Nanobody substitutions against a Bacillota response regulatory domain

The target, from a Bacillota response regulatory domain-containing protein: MAKILIAEDEEVLRMLLVDTLEDEGHELDEAADGQEAINQIMENDYDLILLDYMMPLFTGLEVIEQVRKVPEKAGVKIMMVSAKSQQSDKERVLQSGADYFVAKPYSPLDIVQRIEDILNEES

The starting nanobody (VHH): EVQLVESGGGLVQPGGSLTLSCAASGFTFSDPEFAWYRQAPGKKRELVAYITYGGHTYYMKSVKGRFTISRDNAKNSVYLQMNSLRAEDTAVYYCAAQFYDIGRSYWGQGTLVTVSS

Structure prediction before any mutation:
Amino acid sequence: MAKILIAEDEEVLRMLLVDTLEDEGHELDEAADGQEAINQIMENDYDLILLDYMMPLFTGLEVIEQVRKVPEKAGVKIMMVSAKSQQSDKERVLQSGADYFVAKPYSPLDIVQRIEDILNEES
Amino acid sequence: EVQLVESGGGLVQPGGSLTLSCAASGFTFSDPEFAWYRQAPGKKRELVAYITYGGHTYYMKSVKGRFTISRDNAKNSVYLQMNSLRAEDTAVYYCAAQFYDIGRSYWGQGTLVTVSS
Repeated sequence: MAKILIAEDEEVLRMLLVDTLEDEGHELDEAADGQEAINQIMENDYDLILLDYMMPLFTGLEVIEQVRKVPEKAGVKIMMVSAKSQQSDKERVLQSGADYFVAKPYSPLDIVQRIEDILNEES
Repeated sequence: EVQLVESGGGLVQPGGSLTLSCAASGFTFSDPEFAWYRQAPGKKRELVAYITYGGHTYYMKSVKGRFTISRDNAKNSVYLQMNSLRAEDTAVYYCAAQFYDIGRSYWGQGTLVTVSS
């Protein structure tokens, strides 16, 4: 069991990820834009943040940049999720401090498996 | 414009079966992934089942073993076979299509399923 933030502005995808991950036994918080994501990350300790690249107010990249400036949050695991058309941004995302990158489209089970793999890694 | 049209809802007795259909149209971009959601009176809308373009499926534990989601990509349609229906399955069932490459999703208008003696 882990505490996970899903920062995704698209309602159906956010509901799907949250419902799926809760069904697997994790504790989920939600953010619908980059400002909500920043606020929740600063107020809470997460084992993993799933962060959509394109969000209103702050993009996923801008969220990472804000979070990594805060020493007590610098070690939080962040997985960036984006559409395949944004693959060229993978190198930029990894340079910004994201720990993982996942391209859409994907099944919820693939995301759940990837998240479980990440949470089981020694670090 | 994207349209999702559900059909197949109705009244059924406990233990009975129904098949819901959803036809999607009005799009020219990549293939969507489909889900069925449901909303019972006074409850939040909840996921029932999900299917990827490639046919990989996920079921919530409350329906696993009783419901089957399937798709026909040539017809842009998704189906929900509901077996062994219970009173707690009574809800408006919604089809949803998720287009991840454009970050958009769409809902149908819903179809009512009533499970009652």

The site combines helices and loops. Target V12, L13, M15, L16, P108 and L109 offer a hydrophobic helical surface, accompanied by acidic E11, D19, D23, E24 and D110. Loops supply target E10 and the stretch from K104 to S107.

All structures and binding outcomes here come from computation, and none has been measured. Numbering runs sequentially along each chain, not by an antibody scheme. Residues belong to the binder unless marked as the target's. Each trial modifies the current lead, which at first is the starting nanobody.

Trial 1. Q: Does predicted binding rise after Y58A+Y100W? A: No, it falls sharply. In the current lead, Y58 in CDR2 rests against target T20 and L109 and hydrogen-bonds to target D23 and E24, while Y100 in CDR3 meets target L13. The variant cannot be placed reliably. Alanine lacks both ring and hydroxyl, a plausible cost, but this trial does not separate the two substitutions.

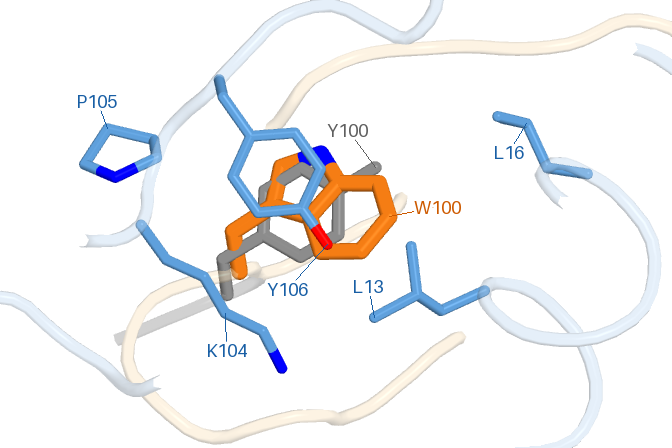
Y100W overlaid on the earlier pose, with the old side chain gray, the new one orange, and target L13, L16, K104, P105 and Y106 blue. Throughout, dashed lines are the polar contacts of just the one model drawn; the description keeps to bonds found in a majority of the models.

Trial 2. Q: Is the Y58W variant predicted to bind more strongly than the current lead? A: No, much more weakly. Tryptophan stays aromatic, yet no dependable binding arrangement emerges. Its larger ring may not fit against target T20 and L109, and it lacks the hydroxyl that reaches the nearby acids.

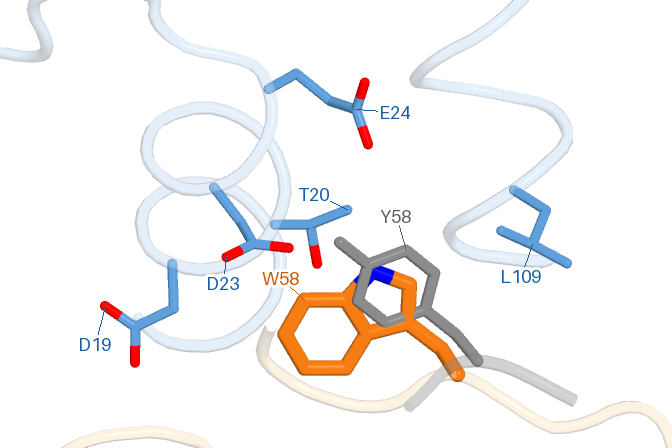
Y58W with target D19, T20, D23, E24 and L109.

Trial 3. Q: Is modelled binding lower or higher after A96W? A: Far lower. A96 in CDR3 only grazes target V12, and with tryptophan the binder's placement becomes uncertain. A light contact need not mean spare room: the bulky ring probably crowds the interface or the binder itself.

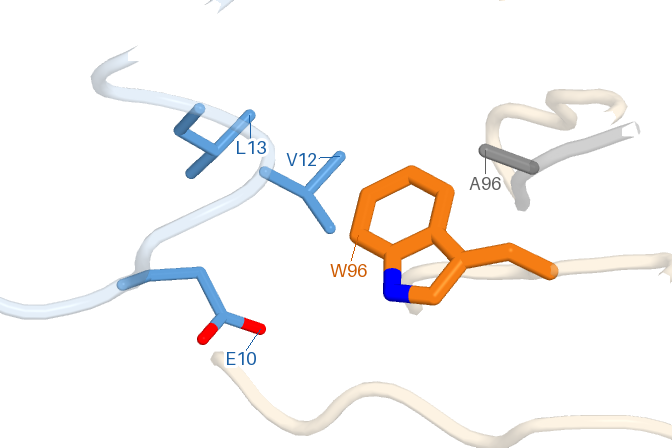
A96W with target E10, V12 and L13.

Trial 4. Q: Would H56E+Q98V be preferred over the current lead? A: Yes, it is predicted to bind better and becomes the current lead. In CDR3, Q98 hydrogen-bonds to target E10 and contacts target L13, whereas V98 sits against target V12. In CDR2, H56 skims target L109, while E56 lies near the like charge of target D110. Valine's fit to a hydrophobic patch may outweigh that repulsion, though neither substitution is tested alone.

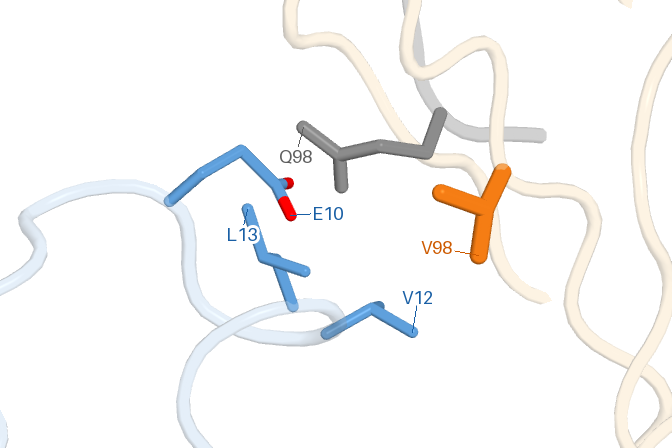
Q98V with target E10, V12 and L13.

Trial 5. Q: Does D101E+R104L make a better, worse or equivalent predicted binder? A: About equivalent, so neither substitution is kept. Both lie in CDR3. Neither acid at 101 holds a lasting target contact, and arginine and leucine at 104 both just brush target E10, consistent with the flat result.

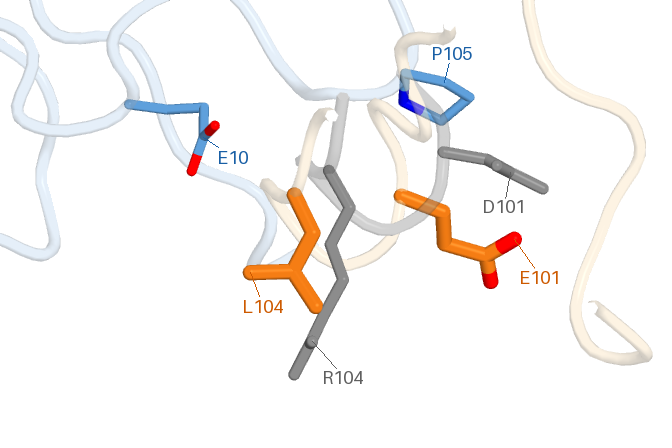
D101E+R104L with target E10 and P105.

Trial 6. Q: Does Y59W+G103K leave expected binding better or worse? A: Neither; it looks about equal, and the current lead stays. Position 59 in CDR2 loses a faint contact with target D23. In CDR3, G103 scarcely reaches target E10, but K103 lies against it, forms salt bridges with target E8, D9 and D52, and hydrogen-bonds to the backbone of target M54. Repulsion from target K104, the cost of burying charges, or Y59W may cancel those gains.

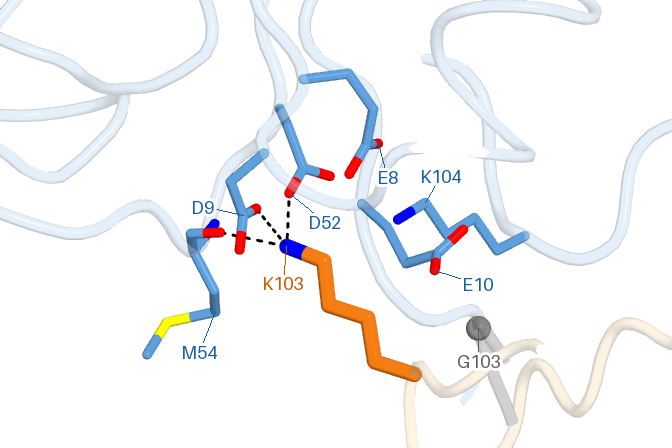
G103K with target E8, D9, E10, D52, M54 and K104.

Trial 7. Q: Does computed binding rise after Y58F+R104V? A: No, it falls. F58 retains contact with target T20 and L109 and adds target P108, but the hydrogen bonds to target D23 and E24 disappear. Position 104 remains marginal to target E10, and V98 gains target L13. The missing hydroxyl is the likelier cause, although R104V may contribute.

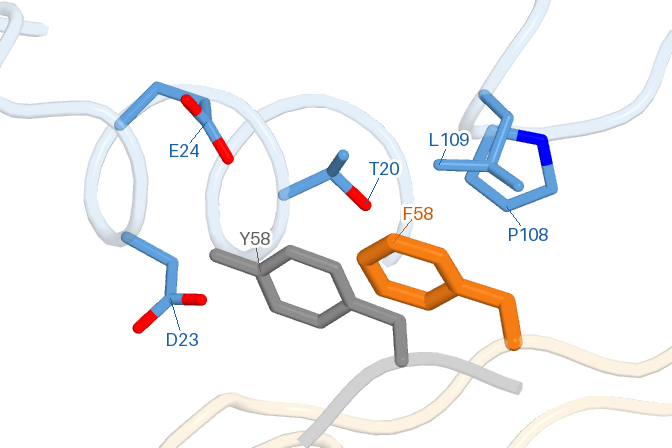
Y58F with target T20, D23, E24, P108 and L109.

Trial 8. Q: Is the Y100F variant a stronger predicted binder than the current lead? A: Yes, stronger, and it is carried forward. Y100 at this stage leans on target P105, while F100 nestles among target L13, K104, P105 and Y106. Shedding the hydroxyl seems to let the ring settle on this largely nonpolar surface. The gain comes despite Y58 losing its hydrogen bond to target D23.

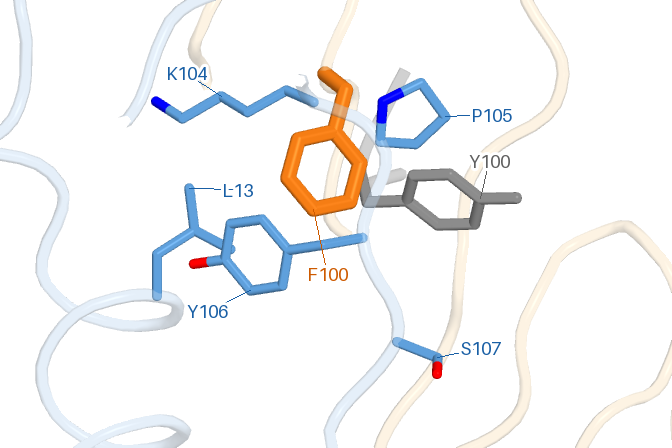
Y100F with target L13, K104, P105, Y106 and S107.

Trial 9. Q: Is predicted binding lower or higher after F100E? A: Lower. Of the ring's partners, glutamate retains only target P105. Y58 regains its bond to target D23 but loses target P108, and framework Y37 loses its packing against target V12. A carboxylate appears to be a poor replacement for a broad ring, even with target K104 nearby.

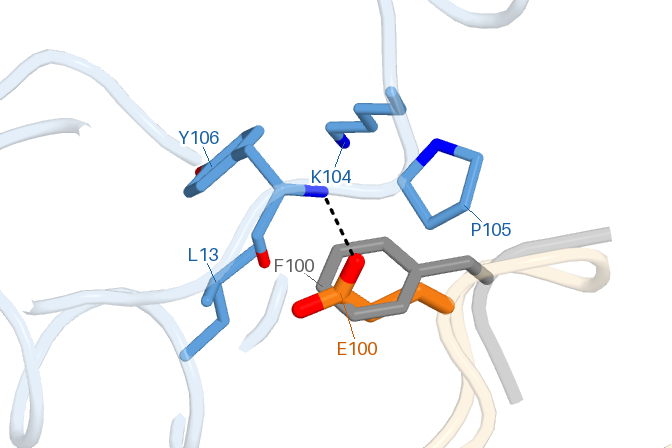
F100E with target L13, K104, P105 and Y106.

Trial 10. Q: Would F100M+S105N be preferred for engaging the target? A: No, the current lead is predicted to bind far better. S105 in CDR3 hydrogen-bonds to target E10 through both backbone and side chain, and touches target V12. The variant has no trustworthy pose, so its contacts are unknown. Losing the flat ring at 100, enlarging residue 105, or both could be responsible.

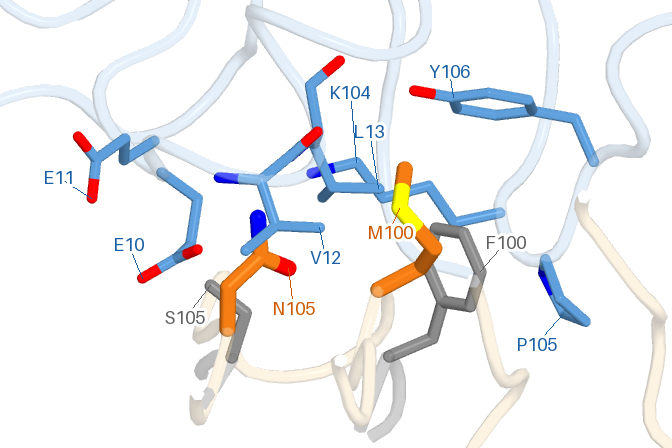
F100M+S105N overlaid on the earlier pose, with target E10 to L13 and K104 to Y106.

Trial 11. Q: How does Y58L+V98I rate: better, worse or equivalent? A: It is a worse predicted binder. L58 still meets target T20 and L109 but gives up target P108 and the hydrogen bond to target E24. I98 keeps target V12 and loses target L13. E56 is no longer close to target D110, but any relief seems too small to offset the poorer fit.

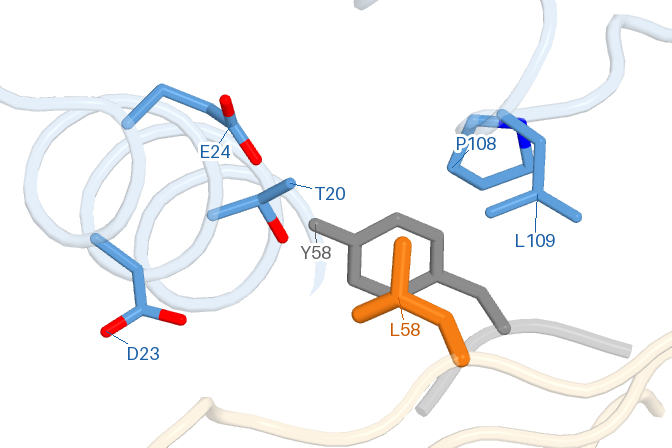
Y58L with target T20, D23, E24, P108 and L109.

Trial 12. Q: Does F100W+G103N leave modelled binding better or worse? A: Better, and both substitutions join the current lead. Like phenylalanine, W100 covers target L13, K104, P105 and Y106. N103 replaces glycine's glancing contact with target E10 with a hydrogen bond to target K104, while V98 loses target V12. The wider ring, the new bond or both may help. Tryptophan's acceptance here also points toward Y58A as the problem in trial 1, though the surrounding sequence differs.

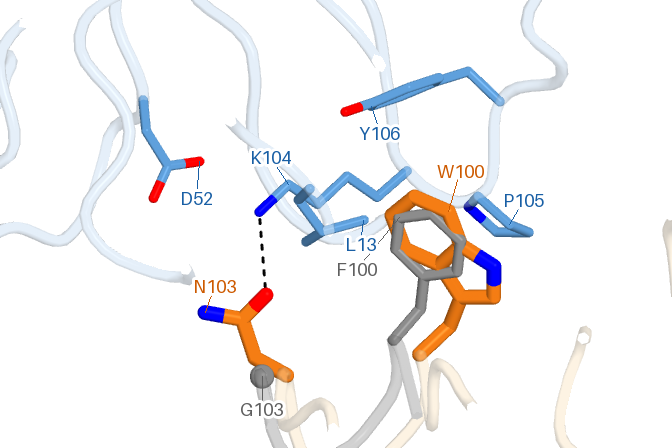
F100W+G103N with target L13, D52, K104, P105 and Y106.

Trial 13. Q: Does expected binding rise after F29D? A: No, it stays about flat, and the substitution is dropped. Neither residue at this CDR1 position makes a persistent target contact, which probably explains why so large a chemical change matters so little.

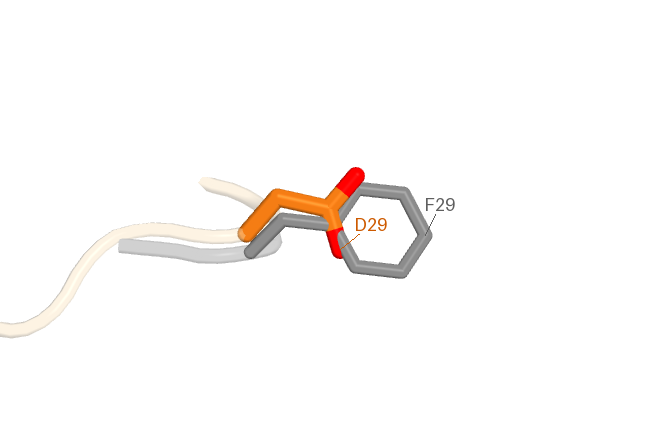
F29D, with no target residue near enough to draw.

Trial 14. Q: Is the Y50M variant computed to be a stronger binder than the current lead? A: No, far weaker. Both side chains at this CDR2 position contact target L16 and P108. The losses appear elsewhere: the backbone bond from S105 to target E10, and the packing of framework W107 against target E11. The rigid ring may hold the binder in an orientation that flexible methionine cannot maintain.

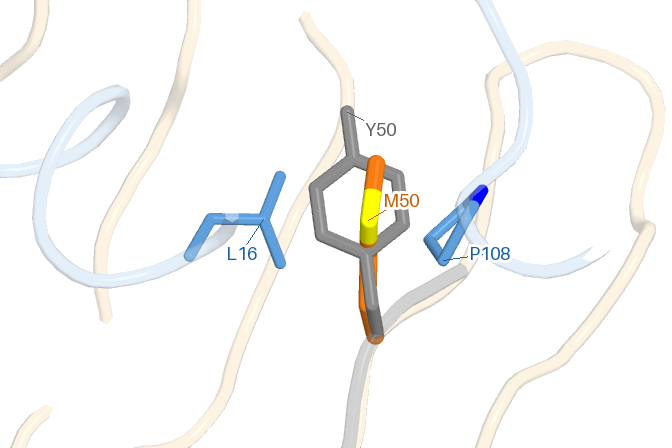
Y50M with target L16 and P108.

Trial 15. Q: Is predicted binding lower or higher after T52S? A: Lower. T52 in CDR2 lightly touches target S107, and serine has no consistent target contact. Threonine's methyl group may help shape the loop, but so small a contact change does little to explain the result.

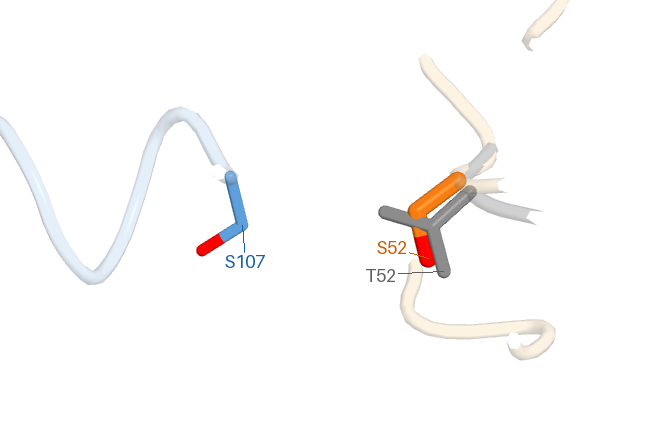
T52S with target S107.

Trial 16. Q: Would the S105K variant be preferred over the current lead? A: No, it is expected to bind far worse. Serine bonds to target E10 while tucked against target V12, whereas the lysine variant cannot be positioned with confidence. Although its charge complements the nearby acids, lysine is probably too large, a reading that also fits asparagine in trial 10.

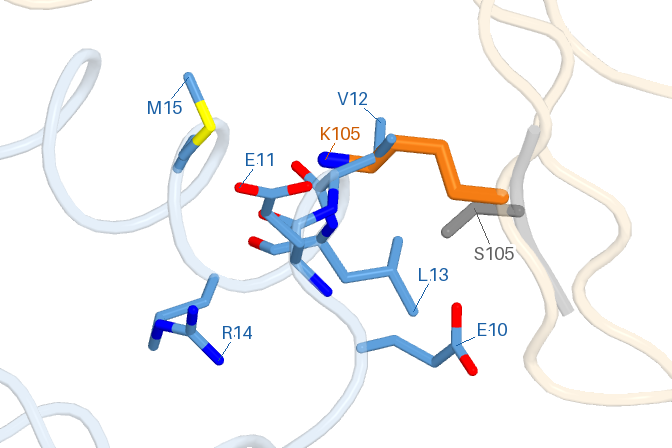
S105K overlaid on the earlier pose, with target E10 to M15.

Trial 17. Q: Does E33D give a better, worse or equivalent binder? A: A better one by prediction, and it becomes the current lead. This CDR1 side chain keeps its charge and shortens by one methylene group. It only grazes target Y106 before and after, so the contacts leave the gain unexplained.

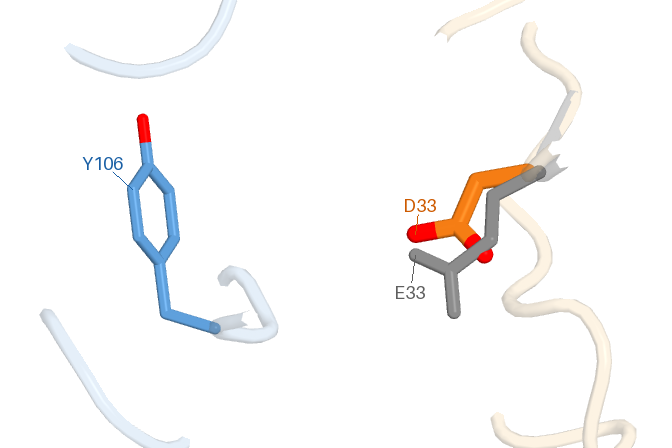
E33D with target Y106.

The best design overall carries E33D+H56E+Q98V+Y100W+G103N and is predicted to bind far better than the start, with a confidently modelled interface.

Its sequence: EVQLVESGGGLVQPGGSLTLSCAASGFTFSDPDFAWYRQAPGKKRELVAYITYGGETYYMKSVKGRFTISRDNAKNSVYLQMNSLRAEDTAVYYCAAVFWDINRSYWGQGTLVTVSS

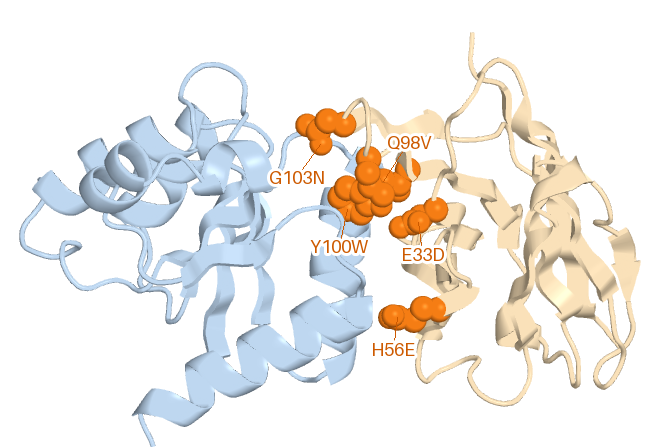
The final complex, with the target pale blue, the binder pale orange, and side chains that differ from the start as orange spheres.

What does this target want from a binder? The predictions favor hydrophobic packing edged with hydrogen bonds. In CDR2 they favor Y50 against target L16 and P108, and Y58 with its ring on target T20, P108 and L109 and its hydroxyl reaching target E24. Framework residues, untested here, also carry the interface: Y37, R45 and W107 gather around target M15, while L47, M60 and K61 cover target D19 and D23.

In CDR3, the predictions favor phenylalanine or tryptophan at 100, spanning target L13 and the target's K104 to Y106 loop. They also favor small residues beside target V12: alanine at 96, and serine at 105, which bonds to target E10. Compact, nonpolar V98 and hydrogen-bonding N103 suit their surroundings, though they, like E56 in CDR2, are supported only as members of pairs. Aspartate at 33 and threonine at 52 are preferred for unclear reasons.

The predictions argue against bulk at 96 or 105, an acid at 100, and replacing either Y50 or Y58. They also give no sign that adding lysine near this target's acids is enough to strengthen binding.